Swapping residues in a minibinder against ribosome-binding factor A

The target is bacterial ribosome-binding factor A: MSIKMKKDNKKPQGLGPTQRQLRVGEQLRHVIVATLQRGHFHDAYLMDNADQVTVSEVKVSPDMKHATAYTVKLGGGDTTEMLASLNANFDVFQRDIGHEIRMKFTPKIRFVEDDSFENATKIDAILHNLPKAGQE

The starting binder, 69 residues long, is: SEEIKKILEEIYDEASIIRESLTKLFFALRRKAATGIDKEETEKKIKIVEDILISLNKEKRKIERMINQ

Predicted starting complex, target first:
Amino acid sequence: MSIKMKKDNKKPQGLGPTQRQLRVGEQLRHVIVATLQRGHFHDAYLMDNADQVTVSEVKVSPDMKHATAYTVKLGGGDTTEMLASLNANFDVFQRDIGHEIRMKFTPKIRFVEDDSFENATKIDAILHNLPKAGQE
Amino acid sequence: SEEIKKILEEIYDEASIIRESLTKLFFALRRKAATGIDKEETEKKIKIVEDILISLNKEKRKIERMINQ
């Protein structure tokens, strides 16, 4: 590999998150779930529904300044209000993270839906609609 | 009393261990259901685990309030 060709002297894009990113992500996940379990929110949705919210994974950026929490609503259903309420109250989670975990920066937390199950179901439906062997 | 609070803390900690195990099972079942294999049966199991997790989370919140007011 040559420096003059491209910036290809880095490892391939297939390089996943570092062990530190994975460990911090898991620490953040535990604190976020604990905060949900305590239920000390002023937000009406979270006061009533935090026990239905869990987090499958927290991905931390390489610089540790941002974290994305992948959330699931237990029991299913529309997640629009859940995500809006979680993201409107990110400071509650960051406060608890700052108290529980020693870090140079408390990452800014954002919440997104974990749609891995829904995406796999969508792919399965596509596969079931493929033509069978032979014509007709 | 402090003895009751200590007992409640121990119960809370044990419930947290159970909750984590059930959470791992929940996501494993979701991954299995996504394959399409045994989907209907697996979705029934997911519902059962979901209900247990919701109930466990509610009880843990009650215990937390008792410990910390």

The binder lays two helices across a site with mixed chemistry. Helix 1 covers the target's Thr54 to Ser56 strand, Val72 and Phe117, and forms a salt bridge with target Arg29. Helix 2 runs past target Leu74, Asp51 and Met47, and both helices reach target Gln37. All structures and binding effects here are computed with a model rather than measured.

Each trial is compared with the parent sequence, meaning the best design so far.

1. Asn57Tyr and Lys60Met, both in helix 2, improve predicted binding. Asn57 hydrogen-bonds to the backbone of target Asp51, whereas the larger tyrosine lies against target Gln37, Asp51 and Leu74, bonds to Thr54, and bonds through its own backbone to Gln37. Methionine gives up the lysine's hydrogen bond to Gln37 but stays in contact. The broader coverage may help, though neither swap is tested alone. Both carry forward.

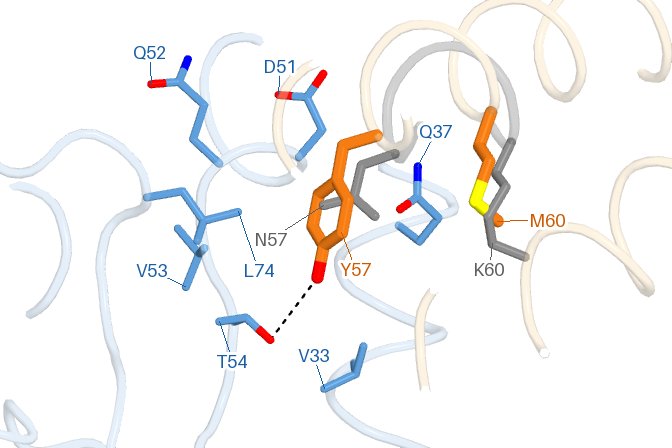
Asn57Tyr and Lys60Met near target Gln37, Asp51, Thr54 and Leu74, with old side chains gray, new ones orange and target residues blue. Dashes in these pictures mark polar contacts in a single prediction; the discussion ignores those that don't recur across predictions.

2. With Phe26Tyr in helix 1, the modelled interaction gets stronger. Either ring rests on target Val72 and Leu74, and the added hydroxyl shows no new hydrogen bond. Binder Arg19 and Arg30 also lose touch with target Val33 and Val72, respectively, so the contacts do not explain the gain. Tyr26 joins the parent sequence.

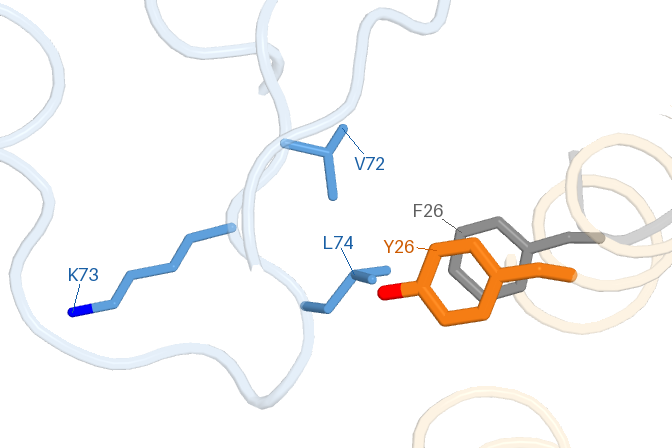
Phe26Tyr beside target Val72, Lys73 and Leu74.

3. Arg19Asn in helix 1 sends computed binding sharply down. The arginine hydrogen-bonds to target Gln37, while asparagine only grazes Gln37 and Val33. An amide can make such a bond too, but this one probably lacks the reach. Arg19 stays.

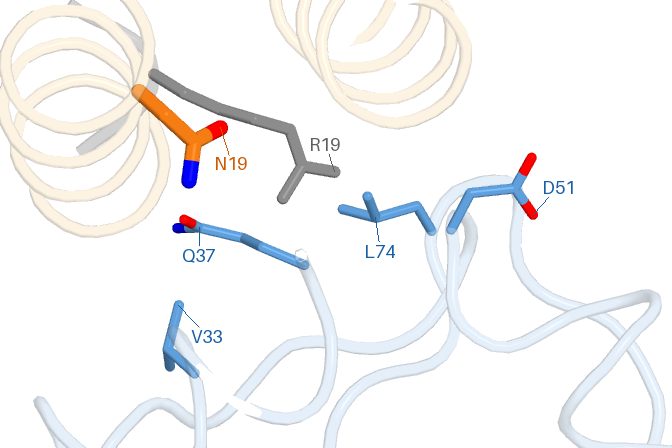
Arg19Asn with target Val33, Gln37, Asp51 and Leu74.

4. Glu50Ser in helix 2 leaves predicted binding about unchanged. Serine keeps the contact with target Leu74 but drops the hydrogen bond to the Gly75 backbone, while binder Ala34 picks up target Phe117. That bond appears either dispensable or easily offset. The parent sequence keeps Glu50.

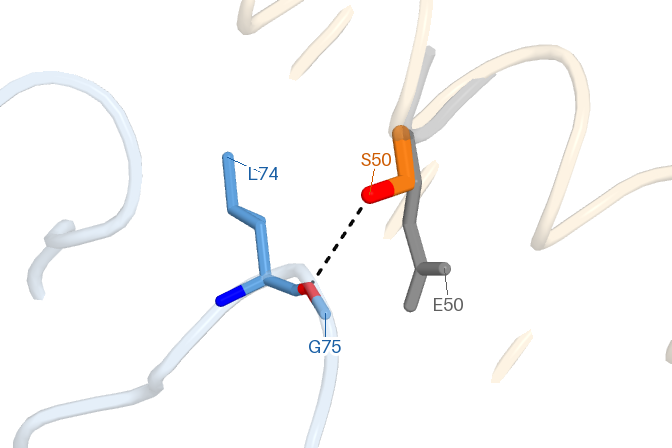
Glu50Ser next to target Leu74 and Gly75.

5. After Ala33Asn in helix 1, the modelled interaction gets much weaker. Ala33 has no consistent target contact in the parent sequence, and the variant cannot be placed reliably, so contacts offer no explanation. Asparagine's poorer fit to a helix is one possible cause. The swap is dropped.

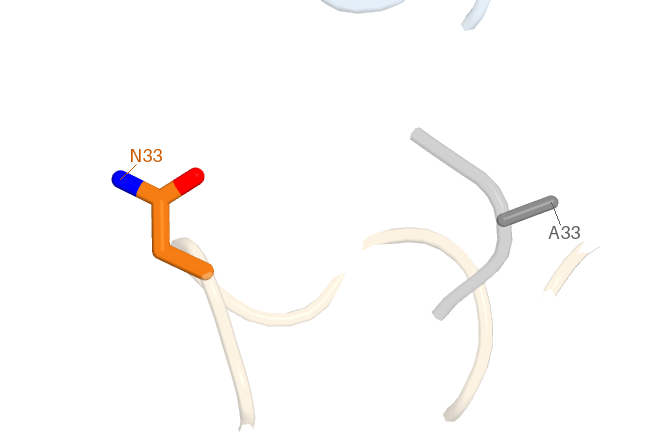
Ala33Asn overlaid on the parent sequence's pose, with no target residue near enough to draw.

6. Phe27Leu in helix 1, together with Met60Lys in helix 2, reduces predicted binding. Phe27 spans target Thr54, Val55, Ser56, Val72 and Phe117, of which leucine retains Ser56 and Val72. Lys60 regains its hydrogen bond to target Gln37, but binder Arg19 loses its own. New contacts elsewhere, including binder Thr23 against target Thr54, apparently do not compensate. This trial alone cannot divide the blame, and neither swap is kept.

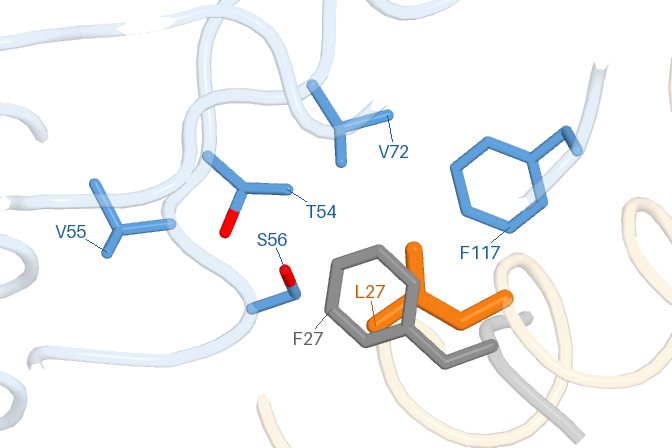
Phe27Leu among target Thr54, Val55, Ser56, Val72 and Phe117.

7. Computed binding goes far down with Arg30Val and Ala34Trp, a turn apart in helix 1. In the parent sequence, Arg30 leans on target Phe117, and Ala34 just brushes Phe117, Ala120 and Asp124. The variant has no dependable bound arrangement. Tryptophan may crowd this end of the site, or the branched valine may suit the helix poorly. Both are discarded.

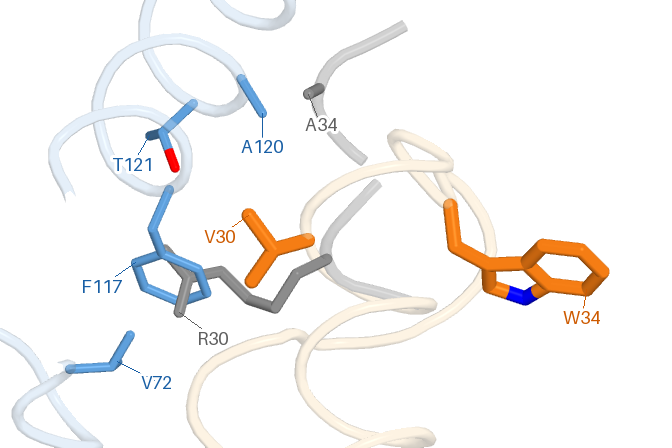
Arg30Val and Ala34Trp with target Val72, Phe117, Ala120 and Thr121.

8. Arg30Trp in helix 1 and Lys58Tyr in helix 2 greatly reduce predicted binding. They replace an arginine touching target Phe117 and a lysine salt-bridged to target Asp51. Trading flexible, charged chains for bulky rings could disturb either spot, but the variant's placement is too uncertain to say which. The parent sequence stands.

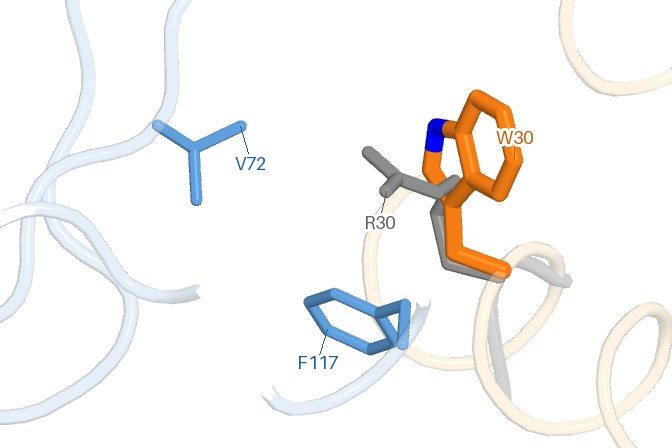
Arg30Trp superimposed on the parent sequence's pose, near target Val72 and Phe117.

9. Tyr57Arg in helix 2 makes the modelled interaction stronger. In the current parent sequence, tyrosine bonds to the backbone of target Leu36 and touches Gln37, Ala50 and Asp51. Arginine hydrogen-bonds to the backbones of target Ala50, Asp51 and Val53, and its own backbone bonds to Gln37. Its guanidinium group can donate hydrogen bonds in several directions, which likely suits this cluster of carbonyls beside an acidic residue. Arg57 is carried forward.

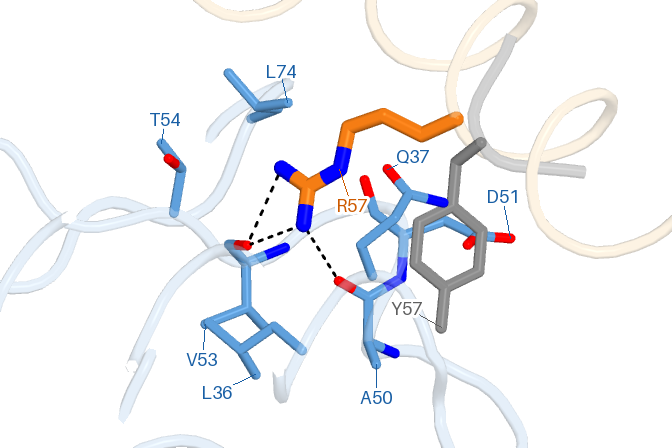
Tyr57Arg amid target Leu36, Gln37, Ala50, Asp51 and Val53.

10. Phe27Trp and Ala34Leu, both in helix 1, bring computed binding down steeply. Tryptophan keeps the target strand and Val72 but loses Phe117, and leucine, like the alanine, only skims the target. The salt bridge from binder Glu20 to target Arg29 disappears, as does binder Leu53's contact with target Leu74. This suggests that the added bulk shifts the whole binder. Neither swap stays.

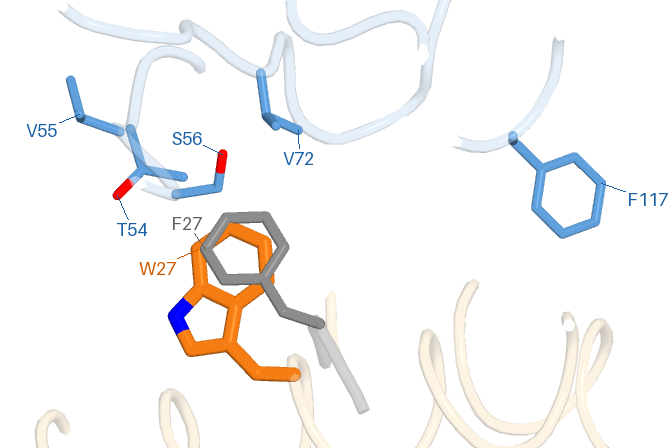
Phe27Trp against target Thr54, Val55, Ser56, Val72 and Phe117.

11. Predicted binding is much reduced by Lys39Met, early in helix 2. The lysine forms a salt bridge with target Asp124, whereas the neutral methionine sits against target Lys122. Losing the charge pair is the likely cost, despite its place at the edge of the interface. Lys39 is retained.

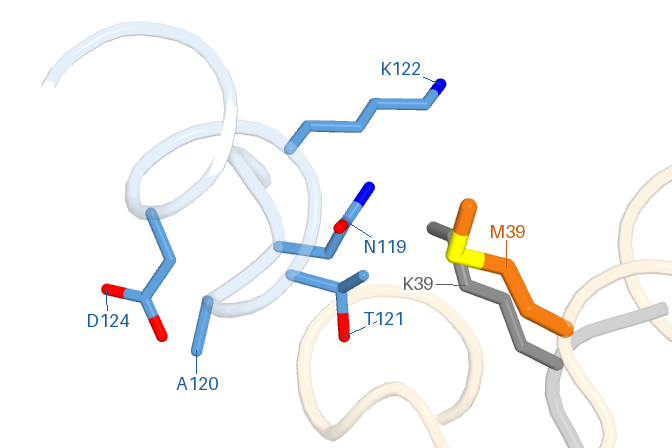
Lys39Met near target Thr121, Lys122 and Asp124.

12. With Arg61Lys and Glu64Tyr, late in helix 2, computed binding goes up. Lys61 preserves the hydrogen bond to the target's Met47 backbone but not the salt bridge to Asp51. Tyr64 contacts target Arg38 and His40 as glutamate does, minus the hydrogen bond to His40, and binder Arg57 gains a bond to target Gln37. An aromatic face may suit the flat groups of arginine and histidine, although the two swaps cannot be separated. Both enter the parent sequence.

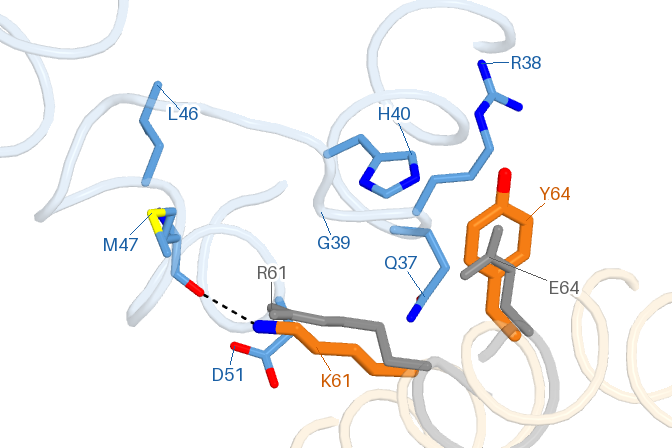
Arg61Lys and Glu64Tyr with target Arg38, His40, Met47 and Asp51.

13. Tyr26His in helix 1 and Ile54Leu in helix 2 make the modelled interaction far weaker. Tyrosine rests on target Leu74, which the smaller, more polar histidine hardly reaches. Leu54 keeps Leu74 and adds target Gln52, while binder Phe27 slips off target Thr54 and Val55. Poorer cover of Leu74 is a plausible cause, but either swap could contribute. Both are set aside.

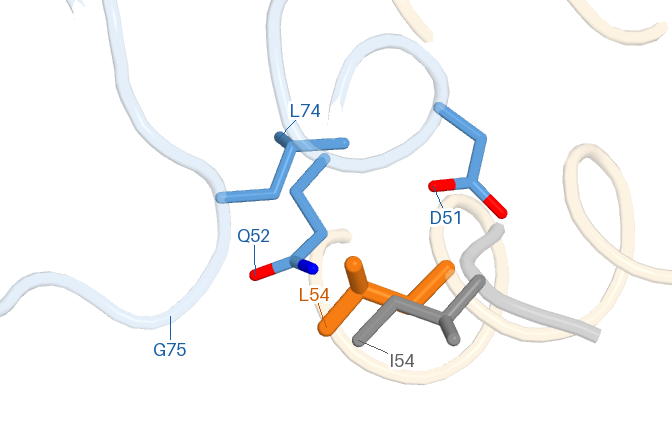
Ile54Leu beside target Asp51, Gln52, Leu74 and Gly75.

14. Glu20Ile in helix 1 plus Lys58His in helix 2 cuts predicted binding heavily. Glu20 pairs with target Arg29, while Lys58 now makes only glancing contact with target Asp51. The variant yields no trustworthy complex, so the lost salt bridge is just the likelier suspect. Neither swap is adopted.

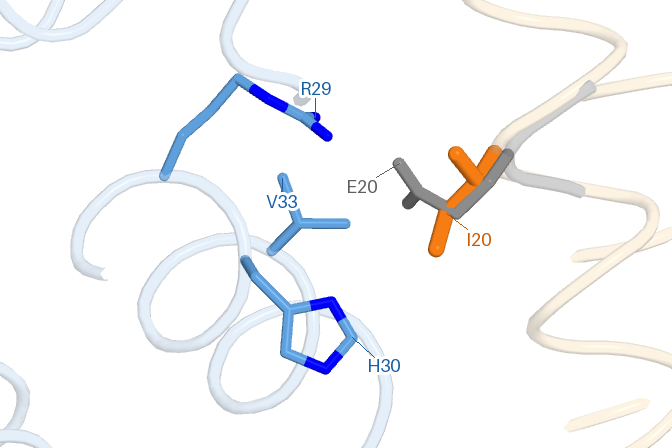
Glu20Ile overlaid on the parent sequence's pose, with target Arg29, His30 and Val33.

15. Computed binding falls a long way with Glu20Trp and Tyr26Ile in helix 1. These remove both the charge facing target Arg29 and the ring on target Leu74, and again the model cannot settle on a placement. The result fits a need for Glu20, Tyr26 or both, and the parent sequence keeps them.

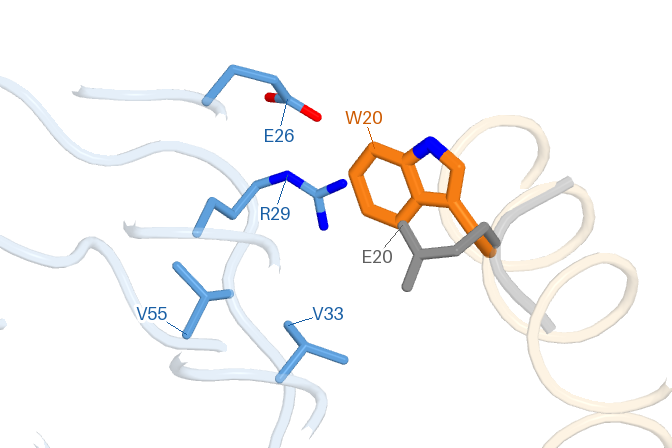
Glu20Trp set onto the parent sequence's pose, near target Glu26, Arg29, Val33 and Val55.

16. Phe27Leu, this time alone, leaves the modelled interaction about the same. Leucine holds target Ser56, Val72 and Phe117 while releasing Thr54 and Val55. Binder Tyr26 gains a bond to the target's Gly75 backbone, and binder Tyr12 leaves target Gln37. A smaller hydrophobic residue thus seems adequate here, which points toward Met60Lys as the cost in trial 6, though the parent sequence has since changed. Phe27 remains.

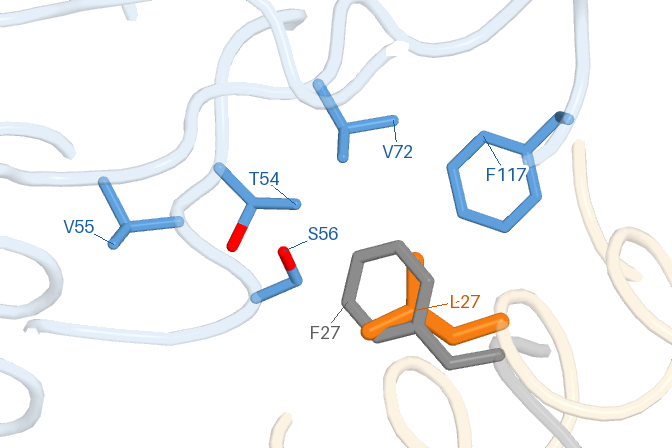
Phe27Leu with target Thr54, Val55, Ser56, Val72 and Phe117.

17. Glu50Trp in helix 2 strongly reduces predicted binding. Tryptophan lies on target Leu74 and Gly75, with a backbone hydrogen bond to Leu74 in place of glutamate's to Gly75. Some contacts appear elsewhere, but binder Arg57 loses a hydrogen bond to target Gln37. Since serine is tolerated at position 50, excess bulk is a better explanation than lost charge. The swap is rejected.

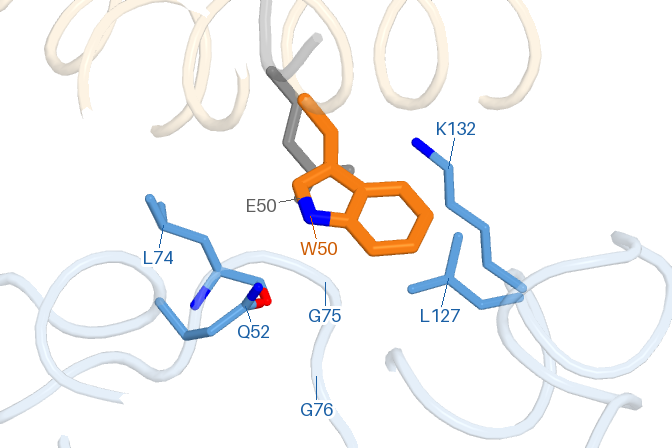
Glu50Trp near target Gln52, Leu74, Gly75 and Gly76.

18. The modelled interaction gets weaker with Arg30Ala in helix 1 and Leu53Ile in helix 2. Alanine still meets target Phe117, but isoleucine nearly loses the leucine's contact with target Leu74, and binder Phe27 comes off target Thr54 and Val55. Branching closer to the backbone may shorten the reach of position 53, though the smaller residue at 30 could also matter. Neither is kept.

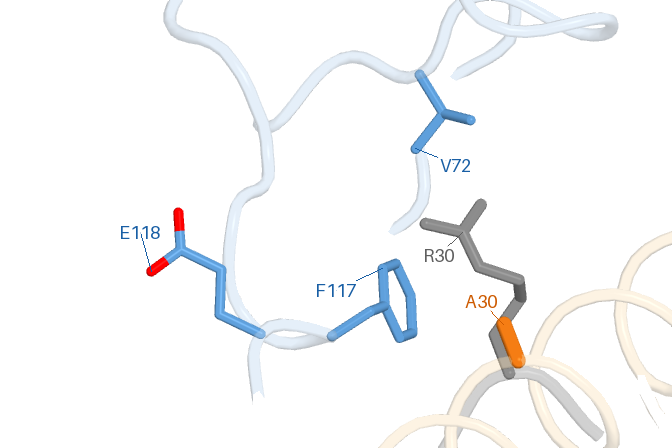
Arg30Ala beside target Val72, Phe117 and Glu118.

19. Met60Lys and Ile63Leu, both in helix 2, drive computed binding far down. Methionine lies against target Gln37, which lysine scarcely touches here, and the backbone of binder Arg57 loses its bond to the same residue. Position 63 has no stable target contact either way. Together with trial 6, this suggests a preference for methionine at 60, but an indirect effect of Leu63 is possible. The parent sequence is unchanged.

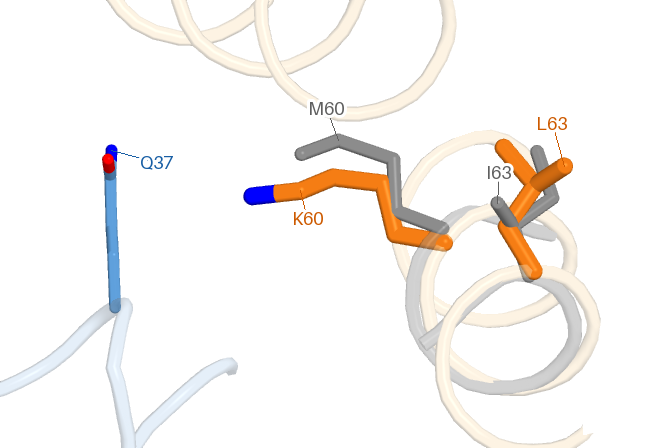
Met60Lys and Ile63Leu with target Gln37, the earlier binder overlaid on the variant's pose.

The best design is the one from trial 12. It carries Phe26Tyr, Asn57Arg, Lys60Met, Arg61Lys and Glu64Tyr, its interface is modelled with confidence, and its predicted binding is greatly improved over the start.

Its sequence is: SEEIKKILEEIYDEASIIRESLTKLYFALRRKAATGIDKEETEKKIKIVEDILISLRKEMKKIYRMINQ

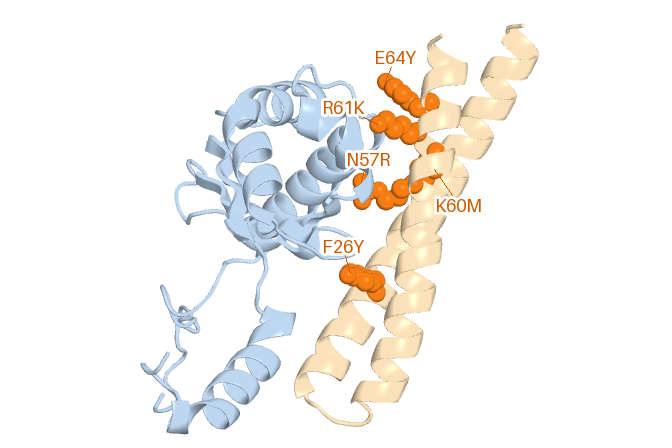
The final complex, with the target pale blue, the binder pale orange and side chains that differ from the start as orange spheres.

On the polar side of this site, the predictions favor long side chains that reach their partners. The clearest cases are binder Arg57, bonding to the target backbone at Ala50, Asp51 and Val53, and binder Arg19, bonding to target Gln37. They also favor lysine over methionine at binder position 39, although its salt bridge is not a steady feature of the final model. Paired swaps give less direct support to binder Glu20 opposite target Arg29, Met60 against target Gln37, and Lys61 with Tyr64 by target Met47, Arg38 and His40.

On the hydrophobic side, they favor surrounding target Leu74 with binder Tyr26, Leu53 and Ile54, and covering target Val72 and Phe117 with phenylalanine or leucine at binder position 27. Position 50 accepts glutamate or serine. The changes to avoid, going by the predictions, are tryptophan at 50 and asparagine at 19 or 33. Tryptophan at 20, 27, 30 or 34 also deserves caution, since each is tried only alongside another swap but every such pair sharply lowers computed binding.